Engineer: The target is polyketide synthase, possibly just one domain of it: MTAATSVAGARICGMTLCDYFSAADDRAAVAVGGSPAGPGPAGFDVVSLKGIDPVVAIARLEAIATDCSYEEAGRRPRSGQLLSEADGQGPLVFSLSDTLVTALVTATRGDFRRFAESWSMTAELRHNQVDAETAGGALEALAGLARRAQPAGLRLYCWWAL

The starting minibinder is: SFSNFAFSFSDEDFEEMEDLSPEEKFAFQLLYSALNNPGLLPWLLNKIKSIKKAEDSGESSEEEEEFLESLKYVVERLAERFPDAIEELREALQ

Computed backbone of the complex, before any changes:
């Protein structure tokens, strides 16, 4: 499957671009992963984030937003869990924890400012040159997605075209 | 093989990786996620095998070859500090 590894979207100028989206359940989310065009063209509610991966960067955010260690956040159910096949093919689909979603929905404006500052100071975000302002924008986008998803009974996922 | 979230690179580790090219930064981020995710590491190993198979048949793309070269470089930069963690990757990249 040689052509699949050259998907331009996954390697746009050597940058990580991850589509965070809401879906009714894991089956619906994984079905979008079978689409090379991703969740946006498939009609899902999507926010696209640069330099924010669903495993490490999101676990750092969850640790900050829920006041626990990075390791604890990463071990929570659904946190950065790969839902699609681990076969080396096509795009990847990950879940986000319901704990993080709830924290984003209930956070105040002051909380978001604090979260963004702390998140931007992690070594991972600094290495990807994601400063406090950019982290704040990413956080607001994720929170908007979470706030739209939760009343509709939807969960959050990430599509990563590699 | 290590379990999920066994790895957290220090500030010093990241400082040694400051001057990566964009392609190498992408490979590094993917590698770091894979070392922290029991599903993603097997995916990455299978991706490497797939590209090398394509290379052997003359069917690999320039992008695939660049990805492997970038990943190999990053893995080698980490080898002295994390030899056990990246051993499977080093073997697959041979």
């Amino acid at each position: 499957m040689t052509a699949a590894t050259s998907v331009a979207g996954a390697r746009i100028c050597g940058m990580t671009l991850c589509d965070y989206f809401s879906a009714a359940d894991d089956r619906a989310a994984v079905a979008v992963g079978g689409s090379p065009a991703g969740p946006g063209p498939a009609g899902f509610d999507v926010v696209s984030l640069k330099g924010i991966d669903p495993v490490v960067a999101i676990a750092r955010l969850e640790a900050i937003a829920t006041d626990c260690s990075y390791e604890e956040a990463g071990r929570r159910p659904r946190s950065g869990q790969l839902l699609s096949e681990a076969d080396g093919q096509g795009p990847l689909v990950f879940s986000l924890s319901d704990t993080l979603v709830t924290a984003l929905v209930t956070a105040t404006r002051g909380d978001f400012r604090r979260f963004a500052e702390s998140w931007s100071m992690t070594a991972e975000l600094r290495h990807n040159q994601v400063d406090a302002e950019t982290a704040g924008g990413a956080l607001e986008a994720l929170a908007g997605l979470a706030r739209r998803a939760q009343p509709a009974g939807l969960r959050l996922y990430c599509w990563w075209a590699l | 093989s290590f379990s999920n979230f066994a790895f957290s690179f220090s500030d010093e580790d990241f400082e040694e990786m400051e001057d990566l090219s964009p392609e190498e930064k992408f490979a590094f981020q993917l590698l770091y996620s894979a070392l922290n995710n029991p599903g993603l590491l097997p995916w990455l190993l299978n991706k490497i095998k797939s590209i090398k198979k394509a290379e052997d048949s003359g069917e690999s793309s320039e992008e695939e070859e660049e990805f492997l070269e970038s990943l190999k470089y990053v893995v080698e930069r980490l080898a002295e500090r994390f030899p056990d963690a990246i051993e499977e990757l080093r073997e697959a990249l041979q």

Analyst: All structures and binding outcomes here come from computational prediction, and none is measured in an assay.

Engineer: What happens with binder mutations phenylalanine 26 to asparagine, glycine 39 to glutamate, tryptophan 43 to phenylalanine and serine 50 to arginine?

Analyst: That variant ranks better and becomes the working design. Glu39 and Arg50 reach the target's backbone, hydrogen-bonding at Leu82 and Asp87. Phe43 loses tryptophan's backbone bond but stays against target Ala86, Leu92 and Leu162, while Asn26 gives up packing against target Ala10 and Leu162. The longer polar side chains may help, though no mutation is isolated.

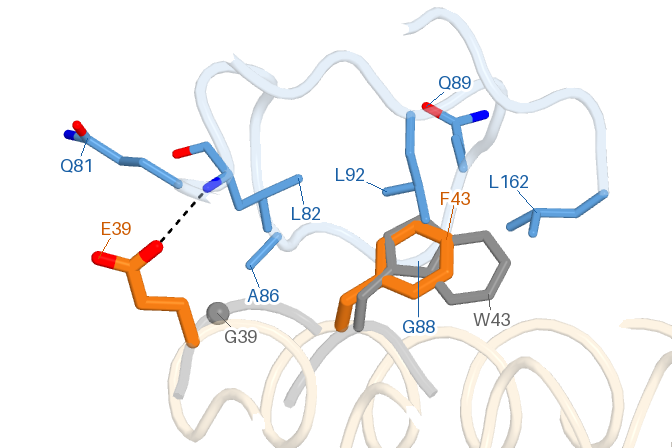
Tryptophan 43 to phenylalanine and glycine 39 to glutamate near target Leu82, Ala86 and Leu92, with old side chains gray, new ones orange and target residues blue. Throughout, dashed lines are the polar contacts of just the one model drawn; a bond that most other predictions lack is treated as absent in the text.

Engineer: And proline 22 to histidine with phenylalanine 43 to leucine?

Analyst: The pair ranks far worse. His22 keeps target Gly14 but loses Cys13. Leu43, in the third helix, gains target Leu82 but leaves the Gly88 to Gly90 loop and Leu162, which a broad ring may span more easily.

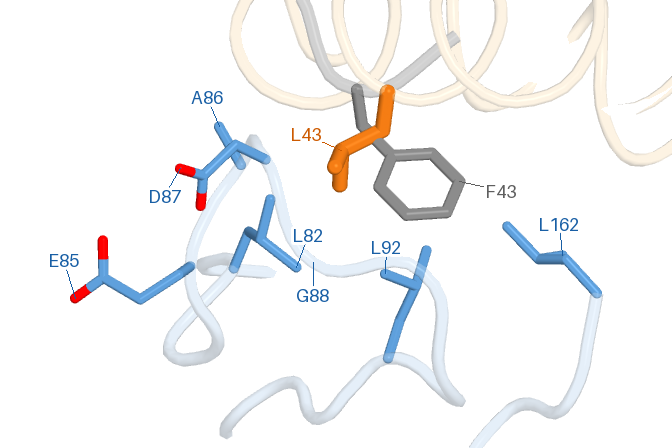
Phenylalanine 43 to leucine near target Leu82, Ala86, Leu92 and Leu162.

Engineer: How about phenylalanine 5 to leucine, phenylalanine 14 to leucine, methionine 17 to phenylalanine and asparagine 36 to valine?

Analyst: This ranks worse. In the first helix, Leu14 trades packing against target His127 for a backbone hydrogen bond. Val36 cannot keep asparagine's bond to target Tyr70. Positions 5 and 17 contribute little before or after.

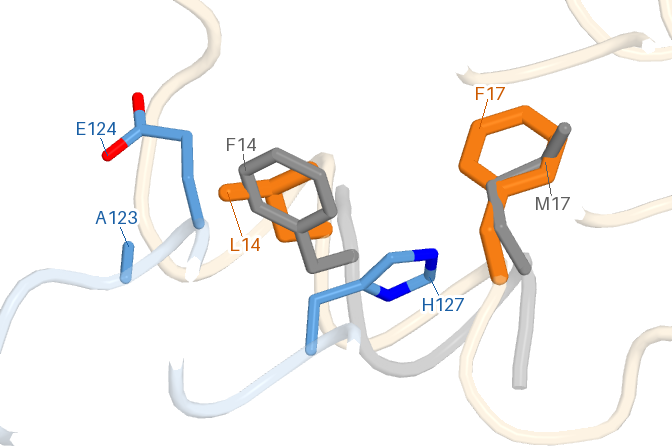
Phenylalanine 14 to leucine and methionine 17 to phenylalanine beside target Ala123, Glu124 and His127.

Engineer: What about leucine 40 to tyrosine and asparagine 46 to histidine?

Analyst: They are predicted to be severely damaging, and the binder cannot be placed reliably. Leu40 sits against target Leu82, Leu92 and Phe94, a hydrophobic patch that tyrosine may crowd. Replacing Asn46, which bonds to target Ala86's backbone, could also be responsible.

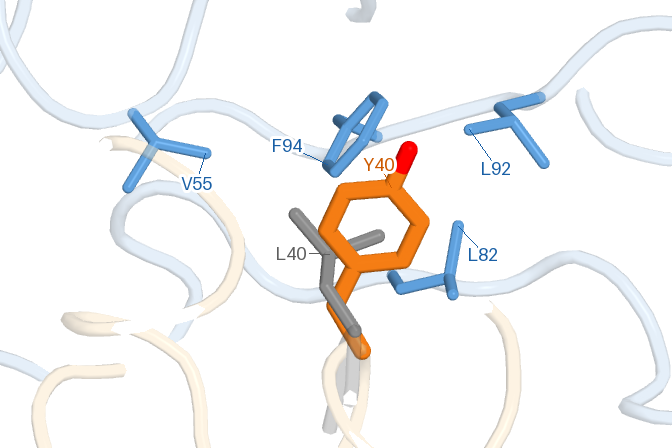
Leucine 40 to tyrosine by target Leu82, Leu92 and Phe94.

Engineer: Suppose we take phenylalanine 14 to tryptophan and asparagine 26 to histidine.

Analyst: Both together are predicted to be tolerated, without displacing the working design. Trp14 covers target Ala123, Glu124 and His127 as phenylalanine does, suggesting room for a larger ring. His26 bonds to target Leu162's backbone, while binder Asp11 loses its salt bridge to target Arg126.

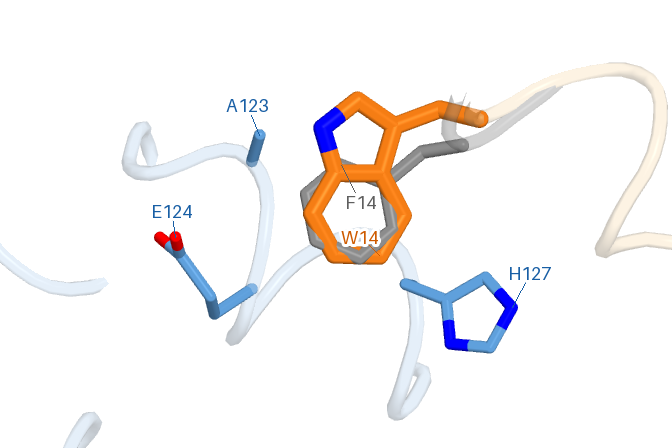
Phenylalanine 14 to tryptophan beside target Ala123, Glu124 and His127.

Engineer: How do serine 8 to tryptophan, methionine 17 to glutamate, proline 22 to valine and glutamine 29 to serine fare?

Analyst: They rank far worse. Gln29, in the second helix, lies against target Thr16 and Trp160 and hydrogen-bonds to Asp53 and Asn128; serine seems too short to fill that space. Trp8 also forfeits a bond to target Arg60 and Val22 loosens from Gly14, though Glu17 gains contact with His127.

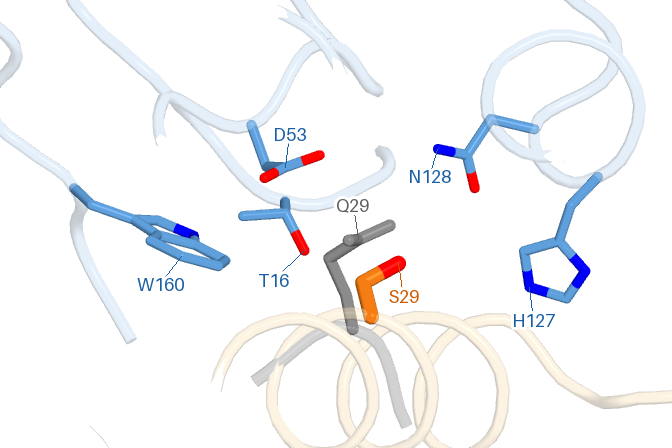
Glutamine 29 to serine among target Thr16, Asp53, Asn128 and Trp160.

Engineer: And phenylalanine 14 to histidine with serine 33 to lysine?

Analyst: The prediction is heavy damage. Lys33 replaces serine's hydrogen bond to target Asp53 with a salt bridge, but loses Val55. His14 retains only target Ala123. An appealing charge pair apparently cannot offset the lost packing.

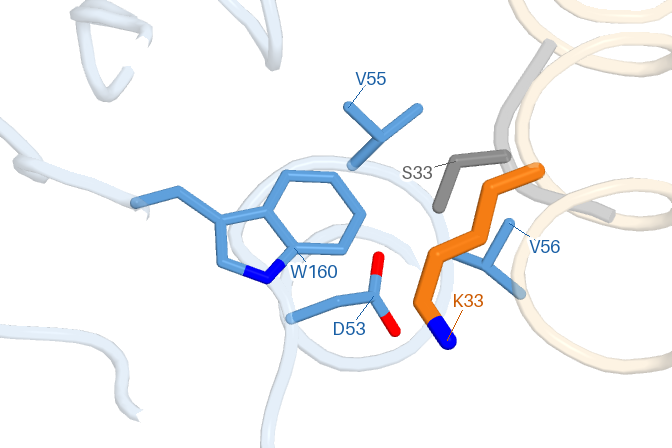
Serine 33 to lysine near target Asp53, Val55 and Trp160.

Engineer: What of phenylalanine 2 to lysine, alanine 6 to serine, glutamate 18 to aspartate and glutamate 63 to arginine?

Analyst: The variant ranks about the same and is not kept. Ser6 loosens alanine's hold on target Tyr70 and Glu71. The others hardly meet the target, which probably explains the tolerance.

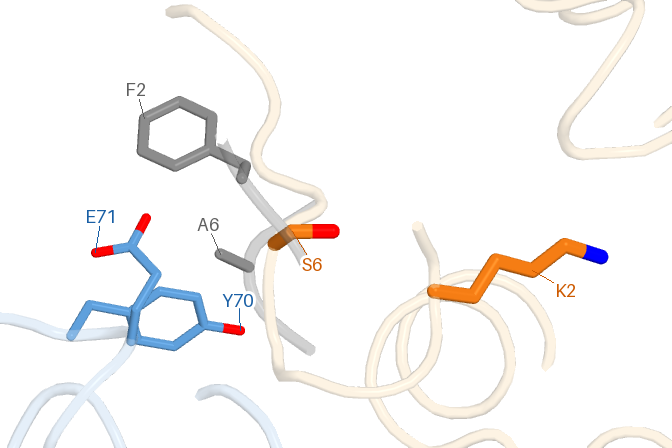
Alanine 6 to serine and phenylalanine 2 to lysine, shown with target Tyr70 and Glu71.

Engineer: Now consider alanine 6 to leucine, phenylalanine 14 to histidine, glutamate 39 to serine and arginine 50 to threonine.

Analyst: That set ranks worse. The shorter Ser39 and Thr50 lose the backbone bonds to target Leu82 and Asp87. His14 shifts from target Ala123 and Glu124 toward Arg126, and Leu6 disengages. Any of these could matter.

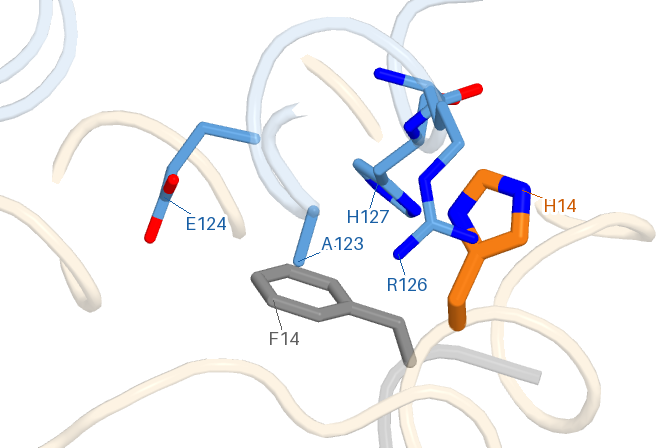
Phenylalanine 14 to histidine near target Ala123, Glu124, Arg126 and His127.

Engineer: What follows from asparagine 26 to phenylalanine, leucine 30 to valine, tyrosine 32 to alanine and isoleucine 51 to leucine?

Analyst: It ranks much worse. Phe26 settles against target Met15 and Thr16, but Val30 no longer reaches Trp160, and Ala32 gives up packing with Val56 and a bond to Glu124. Position 51 stays outside the interface. Shrinking the second helix's contact face is a plausible cause.

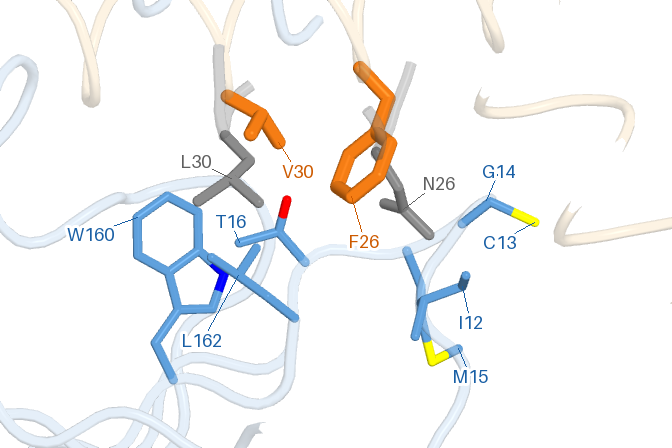
Asparagine 26 to phenylalanine and leucine 30 to valine near target Met15, Thr16, Trp160 and Leu162.

Engineer: And alanine 6 to asparagine, phenylalanine 7 to glycine, asparagine 37 to proline and lysine 47 to serine?

Analyst: These are predicted to be very damaging, leaving the binding position uncertain. Asn37, between the second and third helices, bonds to target Gly80's backbone. Proline cannot donate that bond and may distort the turn, but the other mutations remain suspects.

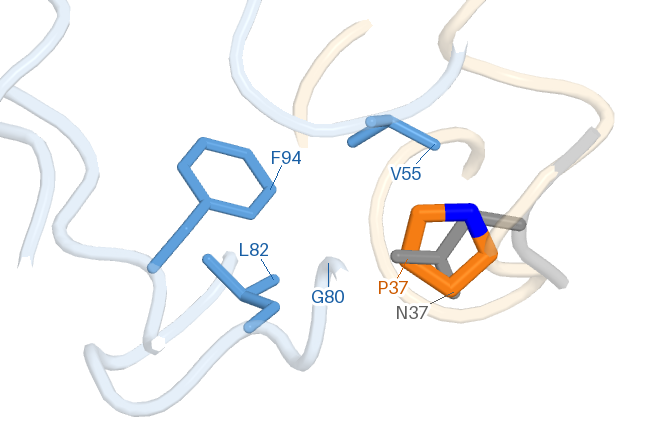
Asparagine 37 to proline near target Val55, Gly80 and Phe94.

Engineer: How about tyrosine 32 to arginine with proline 42 to lysine?

Analyst: The pair is predicted to be advantageous and becomes the working design. Lys42 rests against target Ala86, which proline only grazes, and binder Phe5 and Lys25 gain target contacts. Yet Arg32 loses tyrosine's packing and its bond to target Glu124, so contacts explain the gain poorly. Removing proline may steady the third helix.

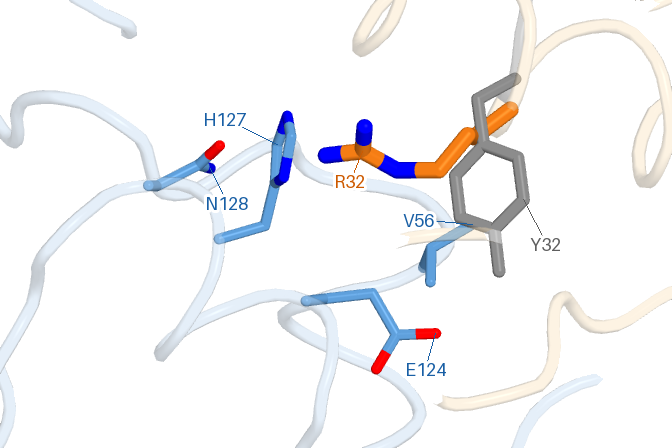
Tyrosine 32 to arginine near target Val56, Glu124, His127 and Asn128.

Engineer: What about phenylalanine 14 to alanine, glutamate 18 to histidine, leucine 30 to valine and asparagine 37 to phenylalanine?

Analyst: This variant ranks far worse. Ala14 keeps only target Ala123, and Phe37 exchanges the bond to target Gly80 for contact with Gln81. Val30 retains its partners here and His18 stays marginal, so positions 14 and 37 look likelier causes.

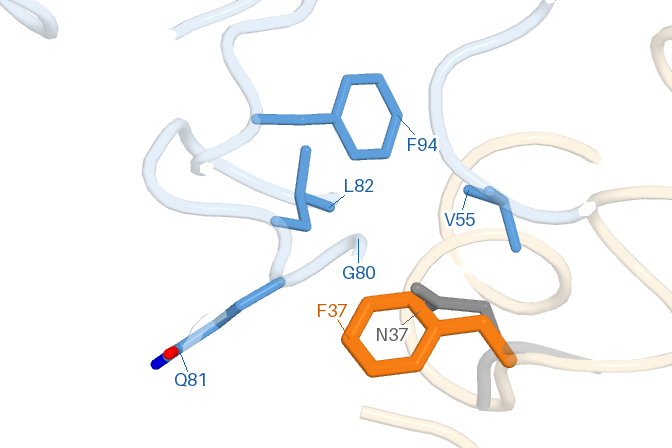
Asparagine 37 to phenylalanine beside target Gly80, Gln81 and Phe94.

Engineer: And glutamine 29 to serine, leucine 30 to valine, leucine 40 to arginine and phenylalanine 43 to asparagine?

Analyst: Severe damage is predicted, with no trustworthy arrangement of the complex. The original residues cover target Trp160, Leu162, Leu92 and Phe94. Smaller or charged replacements presumably suit that nonpolar surface poorly.

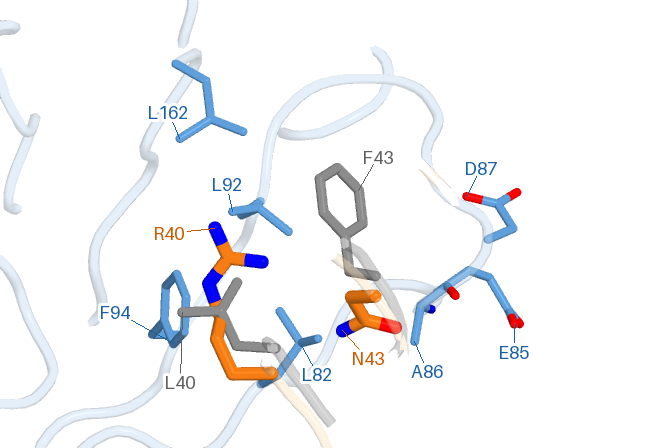
Phenylalanine 43 to asparagine and leucine 40 to arginine, overlaid on the earlier design's pose near target Leu92, Phe94 and Leu162.

Engineer: How does asparagine 36 to arginine with phenylalanine 43 to tryptophan compare?

Analyst: It ranks level, so the working design stays. Arg36 adds hydrogen bonds to target Tyr70. Trp43 keeps target Ala86, Leu92 and Leu162 and bonds to Gly88's backbone, so either large aromatic seems to fit.

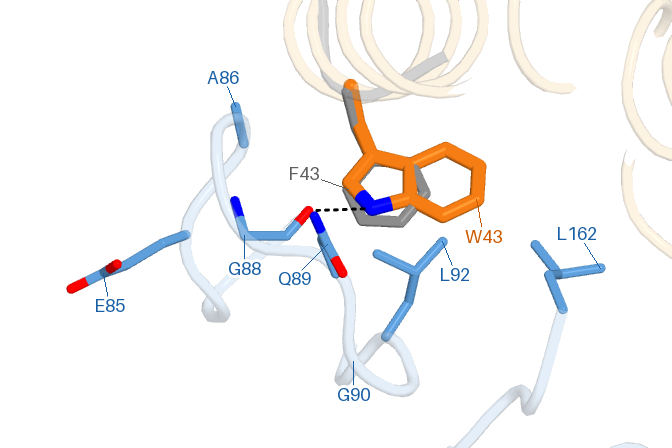
Phenylalanine 43 to tryptophan among target Ala86, Gly88, Leu92 and Leu162.

Engineer: What about serine 8 to methionine and asparagine 37 to aspartate?

Analyst: They are predicted to be tolerated, with no gain to carry forward. Met8 lies against target Arg60 and Tyr70. Asp37 loses the bond to target Gly80, suggesting that compact shape matters more there than the bond.

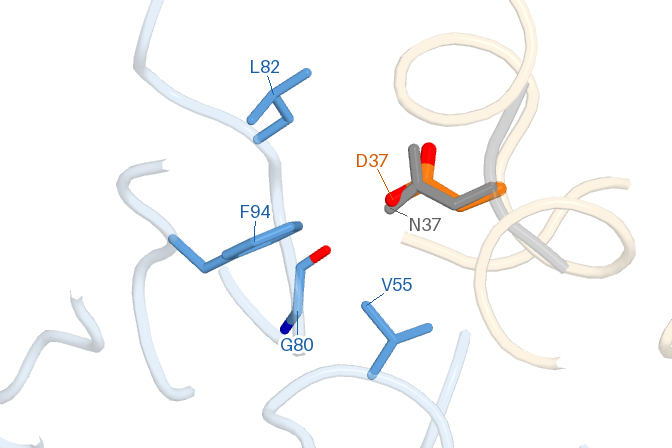
Asparagine 37 to aspartate near target Val55, Gly80 and Phe94.

Engineer: And asparagine 26 to glutamine with glutamine 29 to methionine?

Analyst: The ranking is essentially unchanged, and the working design stands. Gln26 still hydrogen-bonds to target Gly14 and Thr16. Met29 loses target Met15, Trp160 and the bond to Gly51 but stays against Gly51 and Asp53, so length may count more than polarity.

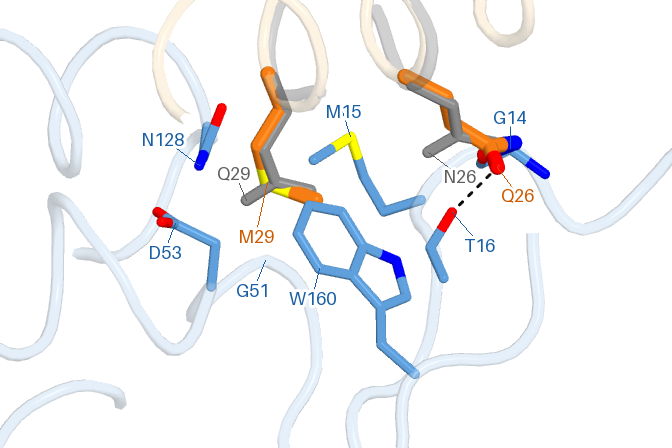
Glutamine 29 to methionine and asparagine 26 to glutamine near target Gly14, Thr16, Gly51 and Asp53.

Engineer: What happens with aspartate 11 to glutamine, asparagine 36 to histidine, phenylalanine 43 to methionine and glutamate 66 to arginine?

Analyst: That ranks far worse. Gln11 and Arg66 lose salt bridges to target Arg126 and Arg11, and Arg66 could even be repelled. Met43 keeps most of phenylalanine's partners but lacks its flat ring. His36 gains a bond to target Tyr70, apparently not enough to compensate.

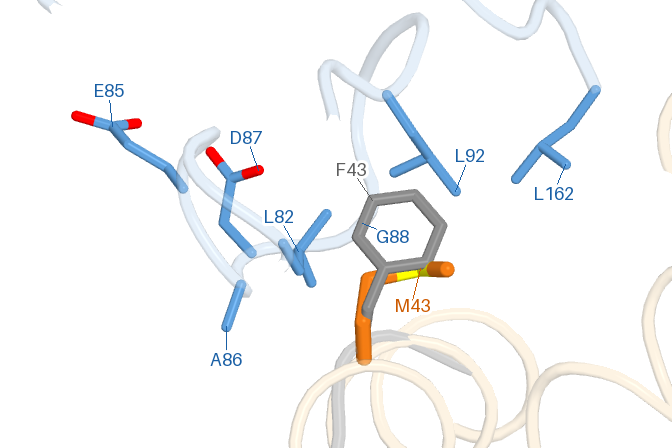
Phenylalanine 43 to methionine near target Ala86, Leu92 and Leu162.

Engineer: Which design is best overall?

Analyst: The working design, which ranks better than the start with a confidently predicted interface. It carries Asn26, Arg32, Glu39, Lys42, Phe43 and Arg50: SFSNFAFSFSDEDFEEMEDLSPEEKNAFQLLRSALNNPELLKFLLNKIKRIKKAEDSGESSEEEEEFLESLKYVVERLAERFPDAIEELREALQ

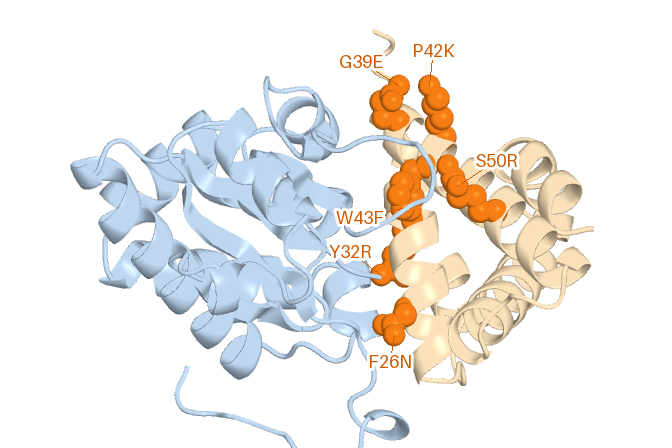
The final complex, with the target pale blue, the binder pale orange and side chains that differ from the start as orange spheres.

Engineer: What does this target want from a binder?

Analyst: The predictions favor large aromatics at binder position 14, against target Ala123 to His127, and at 43, against Ala86, Leu92 and Leu162. They favor leucines at 30 and 40 over the target's nonpolar surface, a long side chain at 29, and compact residues at 33 and 37. Around that core, binder Asn26, Glu39 and Arg50 reach the target's edges, Asp11 and Glu66 meet its arginines, and Arg32 with Lys42 is favored as a pair.

Since mutations come in groups, these preferences are inferences. The predictions argue against smaller side chains at 14, 29, 30 or 43, tyrosine or arginine at 40, lysine at 33, and proline or phenylalanine at 37, even where the change adds a contact.